# Shaping a minibinder against an RHS repeat protein

The target is an RHS repeat domain-containing protein from Dyella jejuensis, possibly a single domain of it.

Target sequence: LNLTTSYAYDADNNLIRVTDANGNVTQYVYDQANEKIFTIDPTGAVTQHGYDADGHLTTTRGYATVLTASQLSALGNDPTIAAVSADLTPGGSDSYQQSVYDADGQVVYAIDGLGLNVTQYTYNAGGQ

Starting binder, 63 residues: MSWRELAEILIERFKDDPVIVALFEAIKEHAEIYLELYGPNDEEYKKKVKSTLEQVAEDAEAR

Predicted structure:
């Protein structure tokens, strides 16, 4: 029995893999700016992250079609953006969300889903 | 007028408000993804995109 969570890092000290006590592996893939582009959970579900020029997380896409066990095995322990991208299956059941930020870095709009559900956030004088 | 043309007009109209421009750009991205996945001829969705752009513009002018 593995009773500990273990962690692996790349040469830039980004966390690229978490293995929990049950052996479930989550992997993270980064770009050259060290921004997390993909999260791959133990089932093969991929979340893709997008950022603005200030480094704010602006987009999140969840792929409804998970990677197969064969695809996960082929990616290995240090998957590349290109390898993950080649395995993705875009589809109409994917989730897609965006966030828009003000100059203070606070979310002021969110768009939830391809149905264009726009939510505006307002903040009181205390930043709330 | 197409939804793409409307979006470009609104982006130029609100060019001094980068938050509103970013919102129009985000709406464009959602619409392009939808039309790629479901085909470019979904006229009901295109009407929804246009009405969403118009509502955002109306709200932005009121603030």

The site combines target strands, bearing Arg61, Tyr96, Gln98, Val100, Tyr109 and Ile111, with loops that include Pro90 to Gly92 and Leu114 to Leu116. The binder's helix 2 lies across strands and loops, while helix 3 meets the Leu114 loop. All structures and binding changes here are computed, and none is confirmed by measurement.

## 1. Tyr38His

Tyr38His, in helix 2, is predicted to strengthen binding over the starting design. Both rings rest on target Gly92 and hydrogen-bond to its backbone, and binder Leu37 now reaches that glycine too. The smaller ring may fit this loop more comfortably. This candidate becomes the current lead.

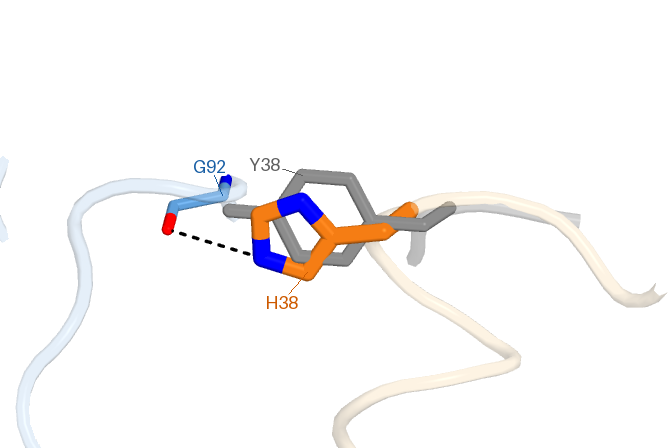
Tyr38His beside target Gly92, with the old side chain gray, the new one orange and target residues blue. Dashes in these pictures mark polar contacts in a single prediction; the text counts only contacts that most of the models share.

## 2. Val19Met

With Val19Met, the binder is much less likely to bind, by the model. This helix 2 valine sits against target Asp102 and Tyr109; methionine keeps Asp102 but trades Tyr109 for Val108. A short, branched side chain probably meets the tyrosine better than a long, flexible one. Valine stays.

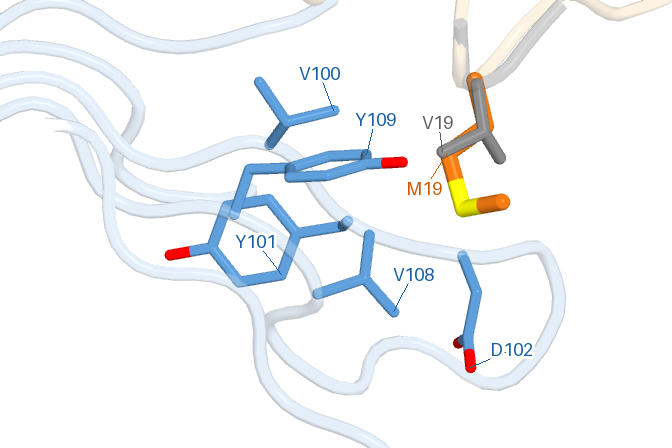
Val19Met with target Val100, Tyr101, Asp102, Val108 and Tyr109.

## 3. Ile33Leu

Ile33Leu is predicted to strengthen binding. Leucine preserves helix 2's contacts with target Tyr96 and Leu114 and adds Arg61, although binder Leu37 leaves Gly92. Branching farther from the backbone may provide that reach, and leucine generally suits helices well. The current lead now carries Tyr38His + Ile33Leu.

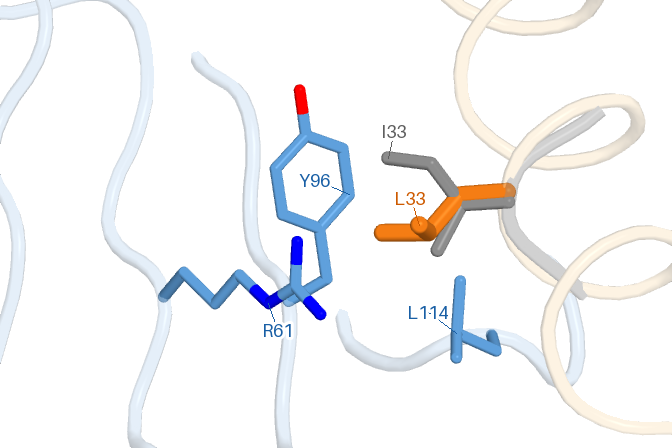
Ile33Leu with target Arg61, Tyr96 and Leu114.

## 4. Tyr45Ser

Predicted binding weakens sharply with Tyr45Ser, in helix 3. Tyrosine hydrogen-bonds to the backbone of target Leu114 and leans on Leu116, whereas serine makes no lasting contact. Binder His30 and His38 also lose their hydrogen bonds to the target backbone, despite a new contact between binder Val56 and target Val118. Serine retains a hydroxyl but apparently lacks the reach to use it. The edit is dropped.

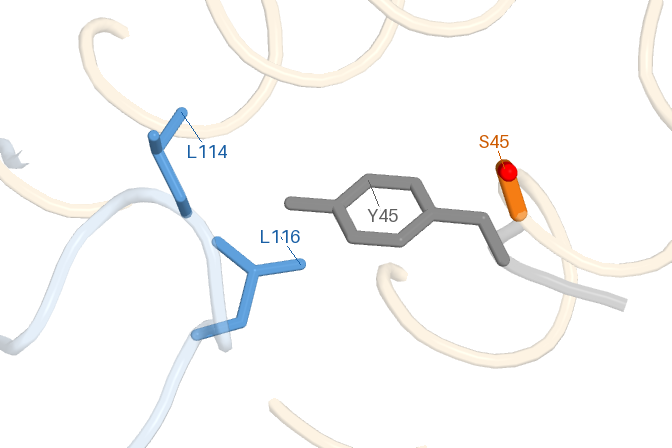
Tyr45Ser with target Leu114 and Leu116.

## 5. Tyr34Leu

Tyr34Leu makes the binder less likely to bind, by the model. Either side chain touches target Leu114 from helix 2, but binder His30 loses Leu114 and binder Tyr45 loses Leu116, which binder Ile27 picks up. The aromatic ring may help organize its neighbours around this loop. Tyrosine remains.

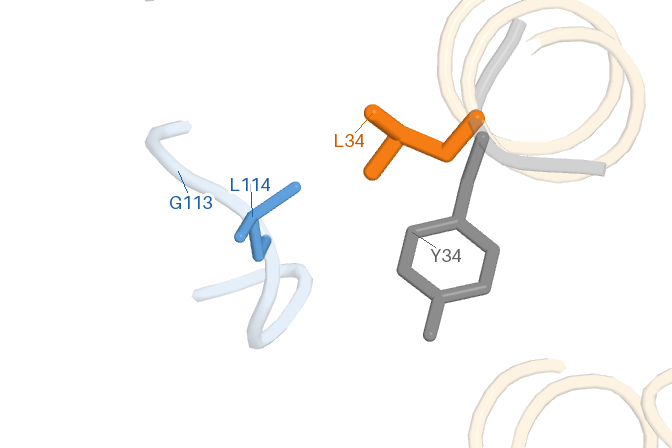
Tyr34Leu with target Gly113 and Leu114.

## 6. Tyr34Val

Tyr34Val is predicted to weaken binding. Valine still meets target Leu114, yet binder His30 again loses that contact. With both smaller replacements faring worse, hydrophobicity alone seems insufficient here, and the current lead keeps its tyrosine.

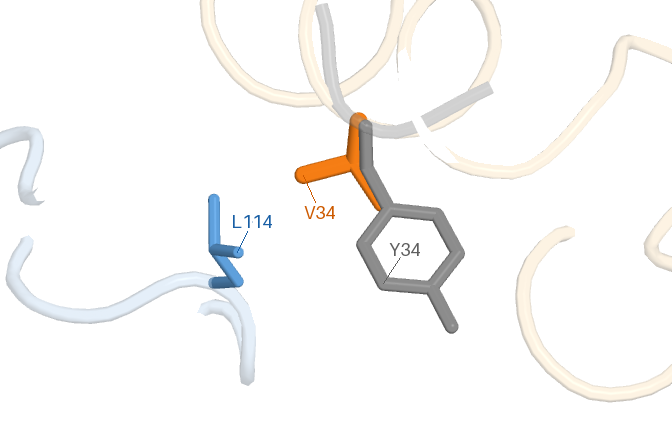
Tyr34Val with target Leu114.

## 7. Leu23Tyr

By the model, Leu23Tyr leaves the binder less likely to bind. Like leucine, tyrosine lies against target Tyr109 and Ile111 from helix 2. Binder Ala26, Ile27 and Thr52 gain contacts, while binder Val19 loses target Asp102. The rearrangement suggests that the larger ring shifts how the helix sits. Leucine stays.

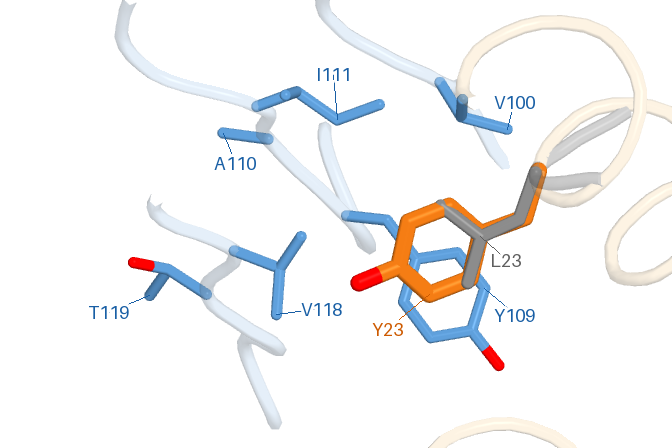
Leu23Tyr with target Val100, Tyr109, Ala110, Ile111, Val118 and Thr119.

## 8. Leu23Phe

Leu23Phe is predicted to weaken binding greatly. Phenylalanine adds target Val100 and Val118 to leucine's partners, Tyr109 and Ile111, so the contacts alone do not explain the result. Since both aromatics do worse, this hydrophobic patch may prefer leucine's size and shape. The edit is discarded.

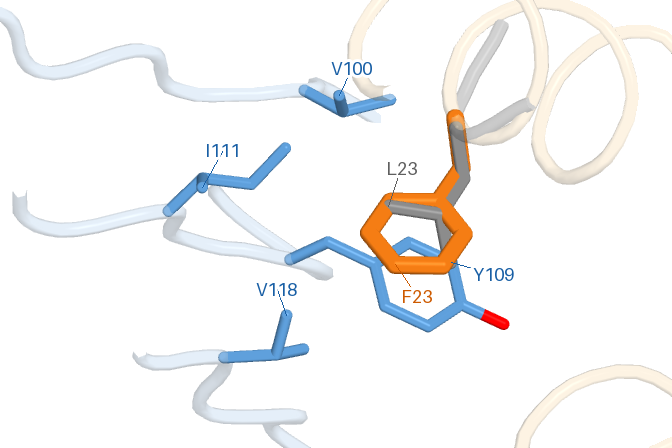
Leu23Phe with target Val100, Tyr109, Ile111 and Val118.

## 9. Ile20Leu

Ile20Leu leaves predicted binding about the same. Isoleucine, in helix 2, rests on target Tyr109, which leucine only grazes. Close packing from this position appears to matter little, and the current lead is unchanged.

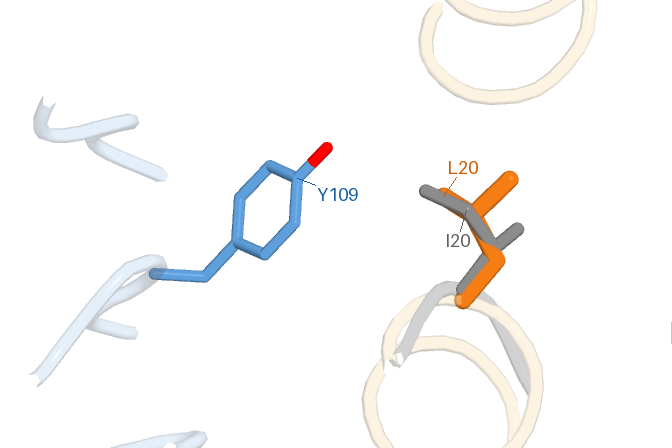
Ile20Leu with target Tyr109.

## 10. His30Phe

The binder is far less likely to bind with His30Phe, by the model. From helix 2, histidine touches target Tyr96, Gln97, Gln98, Ile111, Leu114 and Leu116, and hydrogen-bonds to Gln98 and the Gly113 backbone. Phenylalanine loses those bonds and both leucines. Binder Ala26 and Glu29 also lose their hydrogen bonds, and binder Leu33 leaves target Arg61, suggesting that the bulkier ring unsettles the helix. The edit is dropped.

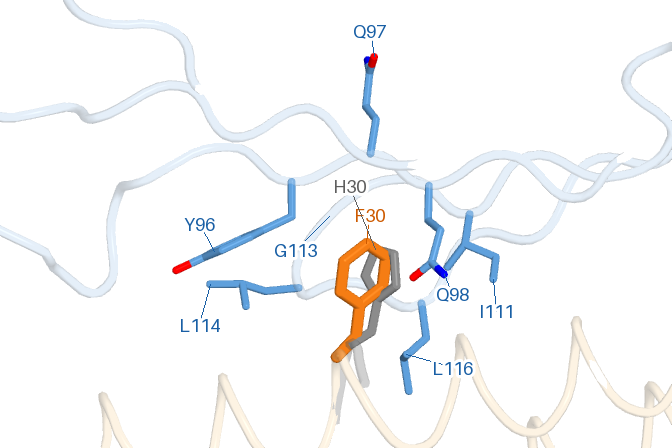
His30Phe with target Tyr96, Gln97, Gln98, Ile111, Gly113, Leu114 and Leu116.

## 11. Leu37Glu

Leu37Glu is predicted to weaken binding severely. Glutamate keeps this helix 2 position against target Pro90 and Gly91, adding a salt bridge to Arg61 and a hydrogen bond to the Gly91 backbone. However, binder Leu33 loses Arg61 and binder His30 loses Leu114. The new bonds may not repay the cost of stripping water from a charge and disturbing that packing. Leucine is retained.

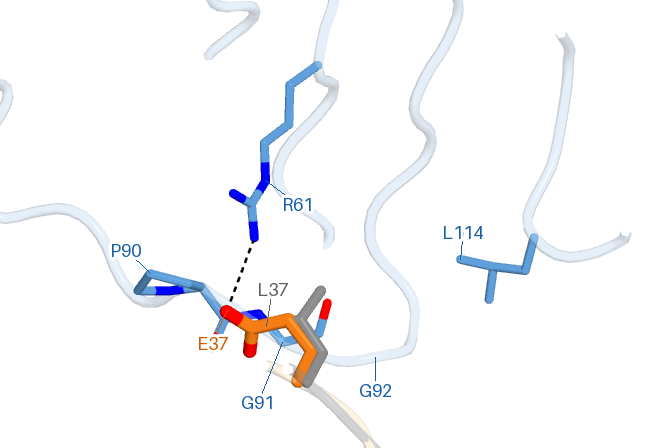
Leu37Glu with target Arg61, Pro90, Gly91, Gly92 and Leu114.

## 12. His30Ala

With His30Ala, the binder is more likely to bind, by the model. Alanine gives up histidine's hydrogen bonds and touches only target Tyr96, while target Leu116 exchanges binder Tyr45 for Ile27. The contacts do not explain the gain, but alongside the phenylalanine result it suggests a crowded spot where a small, helix-favoring residue fits best. The current lead becomes Tyr38His + Ile33Leu + His30Ala.

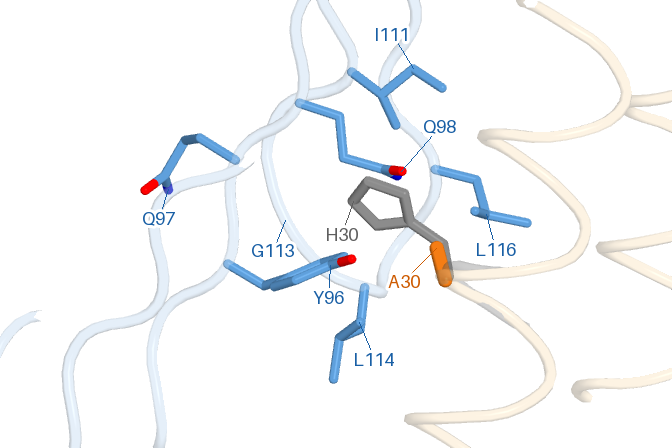
His30Ala with target Tyr96, Gln97, Gln98, Ile111, Gly113, Leu114 and Leu116.

## 13. Glu29Trp

Predicted binding weakens with Glu29Trp, in helix 2. Glutamate touches and hydrogen-bonds to target Tyr96; tryptophan lies against Tyr96 and Gln98 without that bond. Binder Ala30, Leu33 and Leu37 lose target Tyr96, Arg61 and Pro90, respectively, so the large ring may be displacing its neighbours. Glutamate stays.

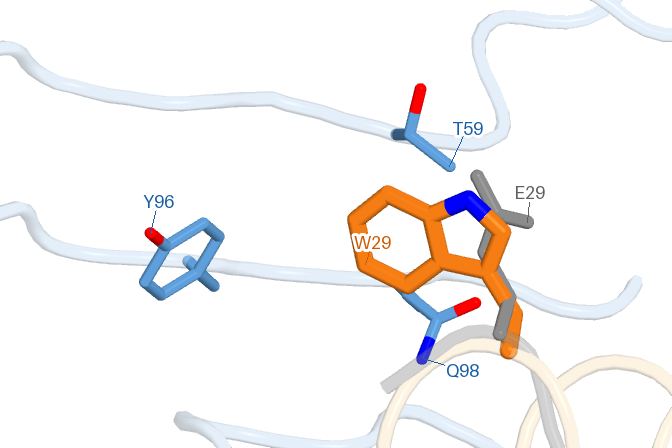
Glu29Trp with target Thr59, Tyr96 and Gln98.

## 14. Glu29Asp

Glu29Asp is about as likely to bind as the current lead, by the model. The shorter acid loses the hydrogen bond and merely brushes target Tyr96 and Gln98. That bond therefore seems dispensable, pointing to bulk or lost charge as tryptophan's problem. The edit is not adopted.

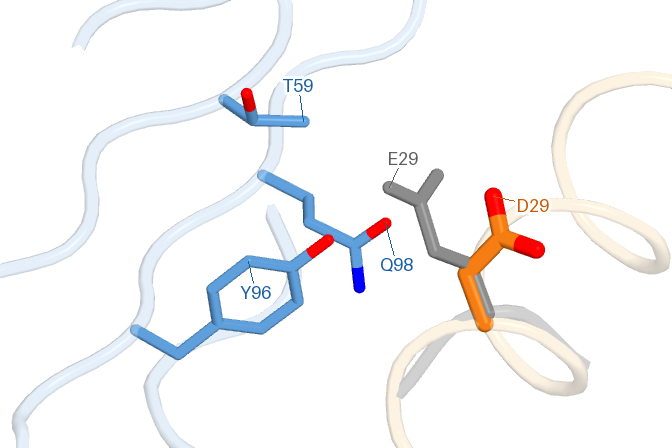
Glu29Asp with target Thr59, Tyr96 and Gln98.

## 15. Arg63Lys

Arg63Lys has little effect on predicted binding. At the binder's tail, arginine hardly reaches target Tyr109, and lysine only skims Tyr109 and Gln120. Swapping positive charges at so peripheral a position plausibly changes little. Arginine remains.

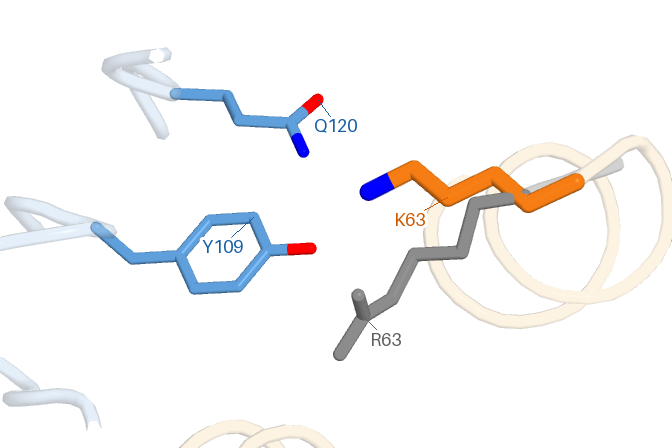
Arg63Lys with target Tyr109 and Gln120.

## 16. Lys48Tyr

Predicted binding holds roughly steady with Lys48Tyr, in helix 3. Both side chains hydrogen-bond to the backbone of target Gly115, and tyrosine also rests on Gly115 and Leu116. The extra packing brings no evident benefit, so lysine stays.

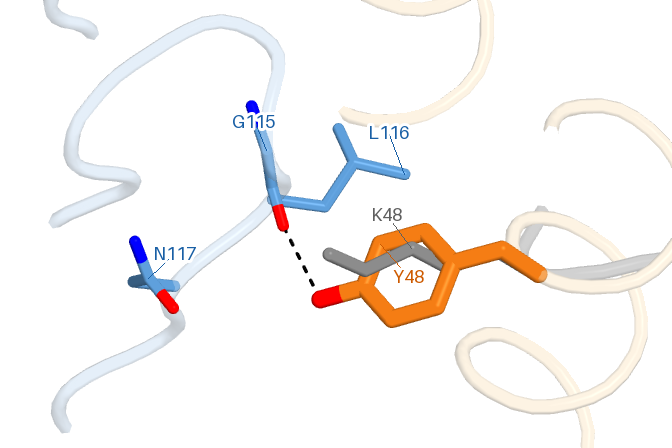
Lys48Tyr with target Gly115, Leu116 and Asn117.

## 17. His38Tyr

His38Tyr, restoring the starting residue, is predicted to weaken binding. In the current lead, histidine touches target Gly92 without a hydrogen bond; tyrosine touches it and forms that bond. The contacts leave the result unexplained, but it agrees with the first candidate in favoring the smaller ring. Histidine is kept.

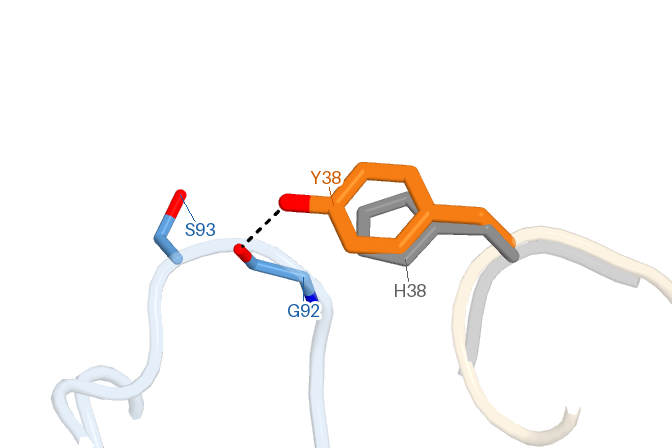
His38Tyr with target Gly92 and Ser93.

## What this target wants

The best design overall carries His30Ala + Ile33Leu + Tyr38His. By the model, it is far more likely to bind than the starting design, and its interface is predicted with confidence.

Final sequence: MSWRELAEILIERFKDDPVIVALFEAIKEAAELYLELHGPNDEEYKKKVKSTLEQVAEDAEAR

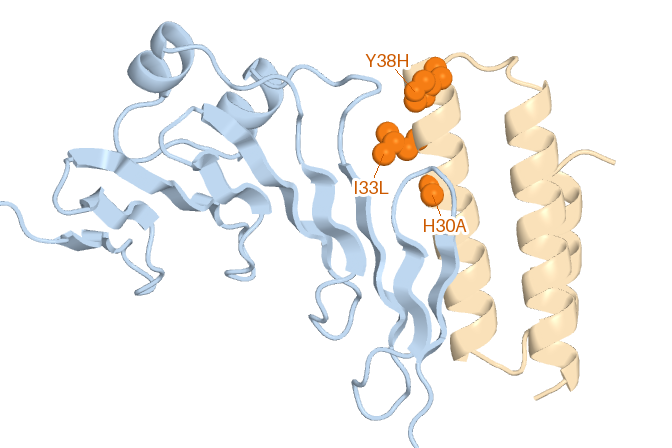
The final complex, with the target pale blue, the binder pale orange and side chains that differ from the start as orange spheres.

Along the target's strands, the predictions favor modest aliphatic side chains on the binder: Val19 against Tyr109, Leu23 on Val100, Tyr109 and Ile111, a small Ala30 beside Tyr96, and Leu33 spanning Arg61, Tyr96 and Leu114. At the target's loops, they favor binder Tyr34 and Tyr45 around Leu114, a nonpolar Leu37 on Pro90 and Gly91, and His38 at Gly92. Binder positions 20, 48 and 63 tolerate the replacements tried, and position 29 accepts either acid.

The predictions disfavor methionine at binder position 19, bulky aromatics at 23, 29 and 30, smaller replacements for the tyrosines at 34 and 45, and a negative charge at 37. On this surface, a side chain's fit with its neighbours appears to matter more than added contacts or hydrogen bonds.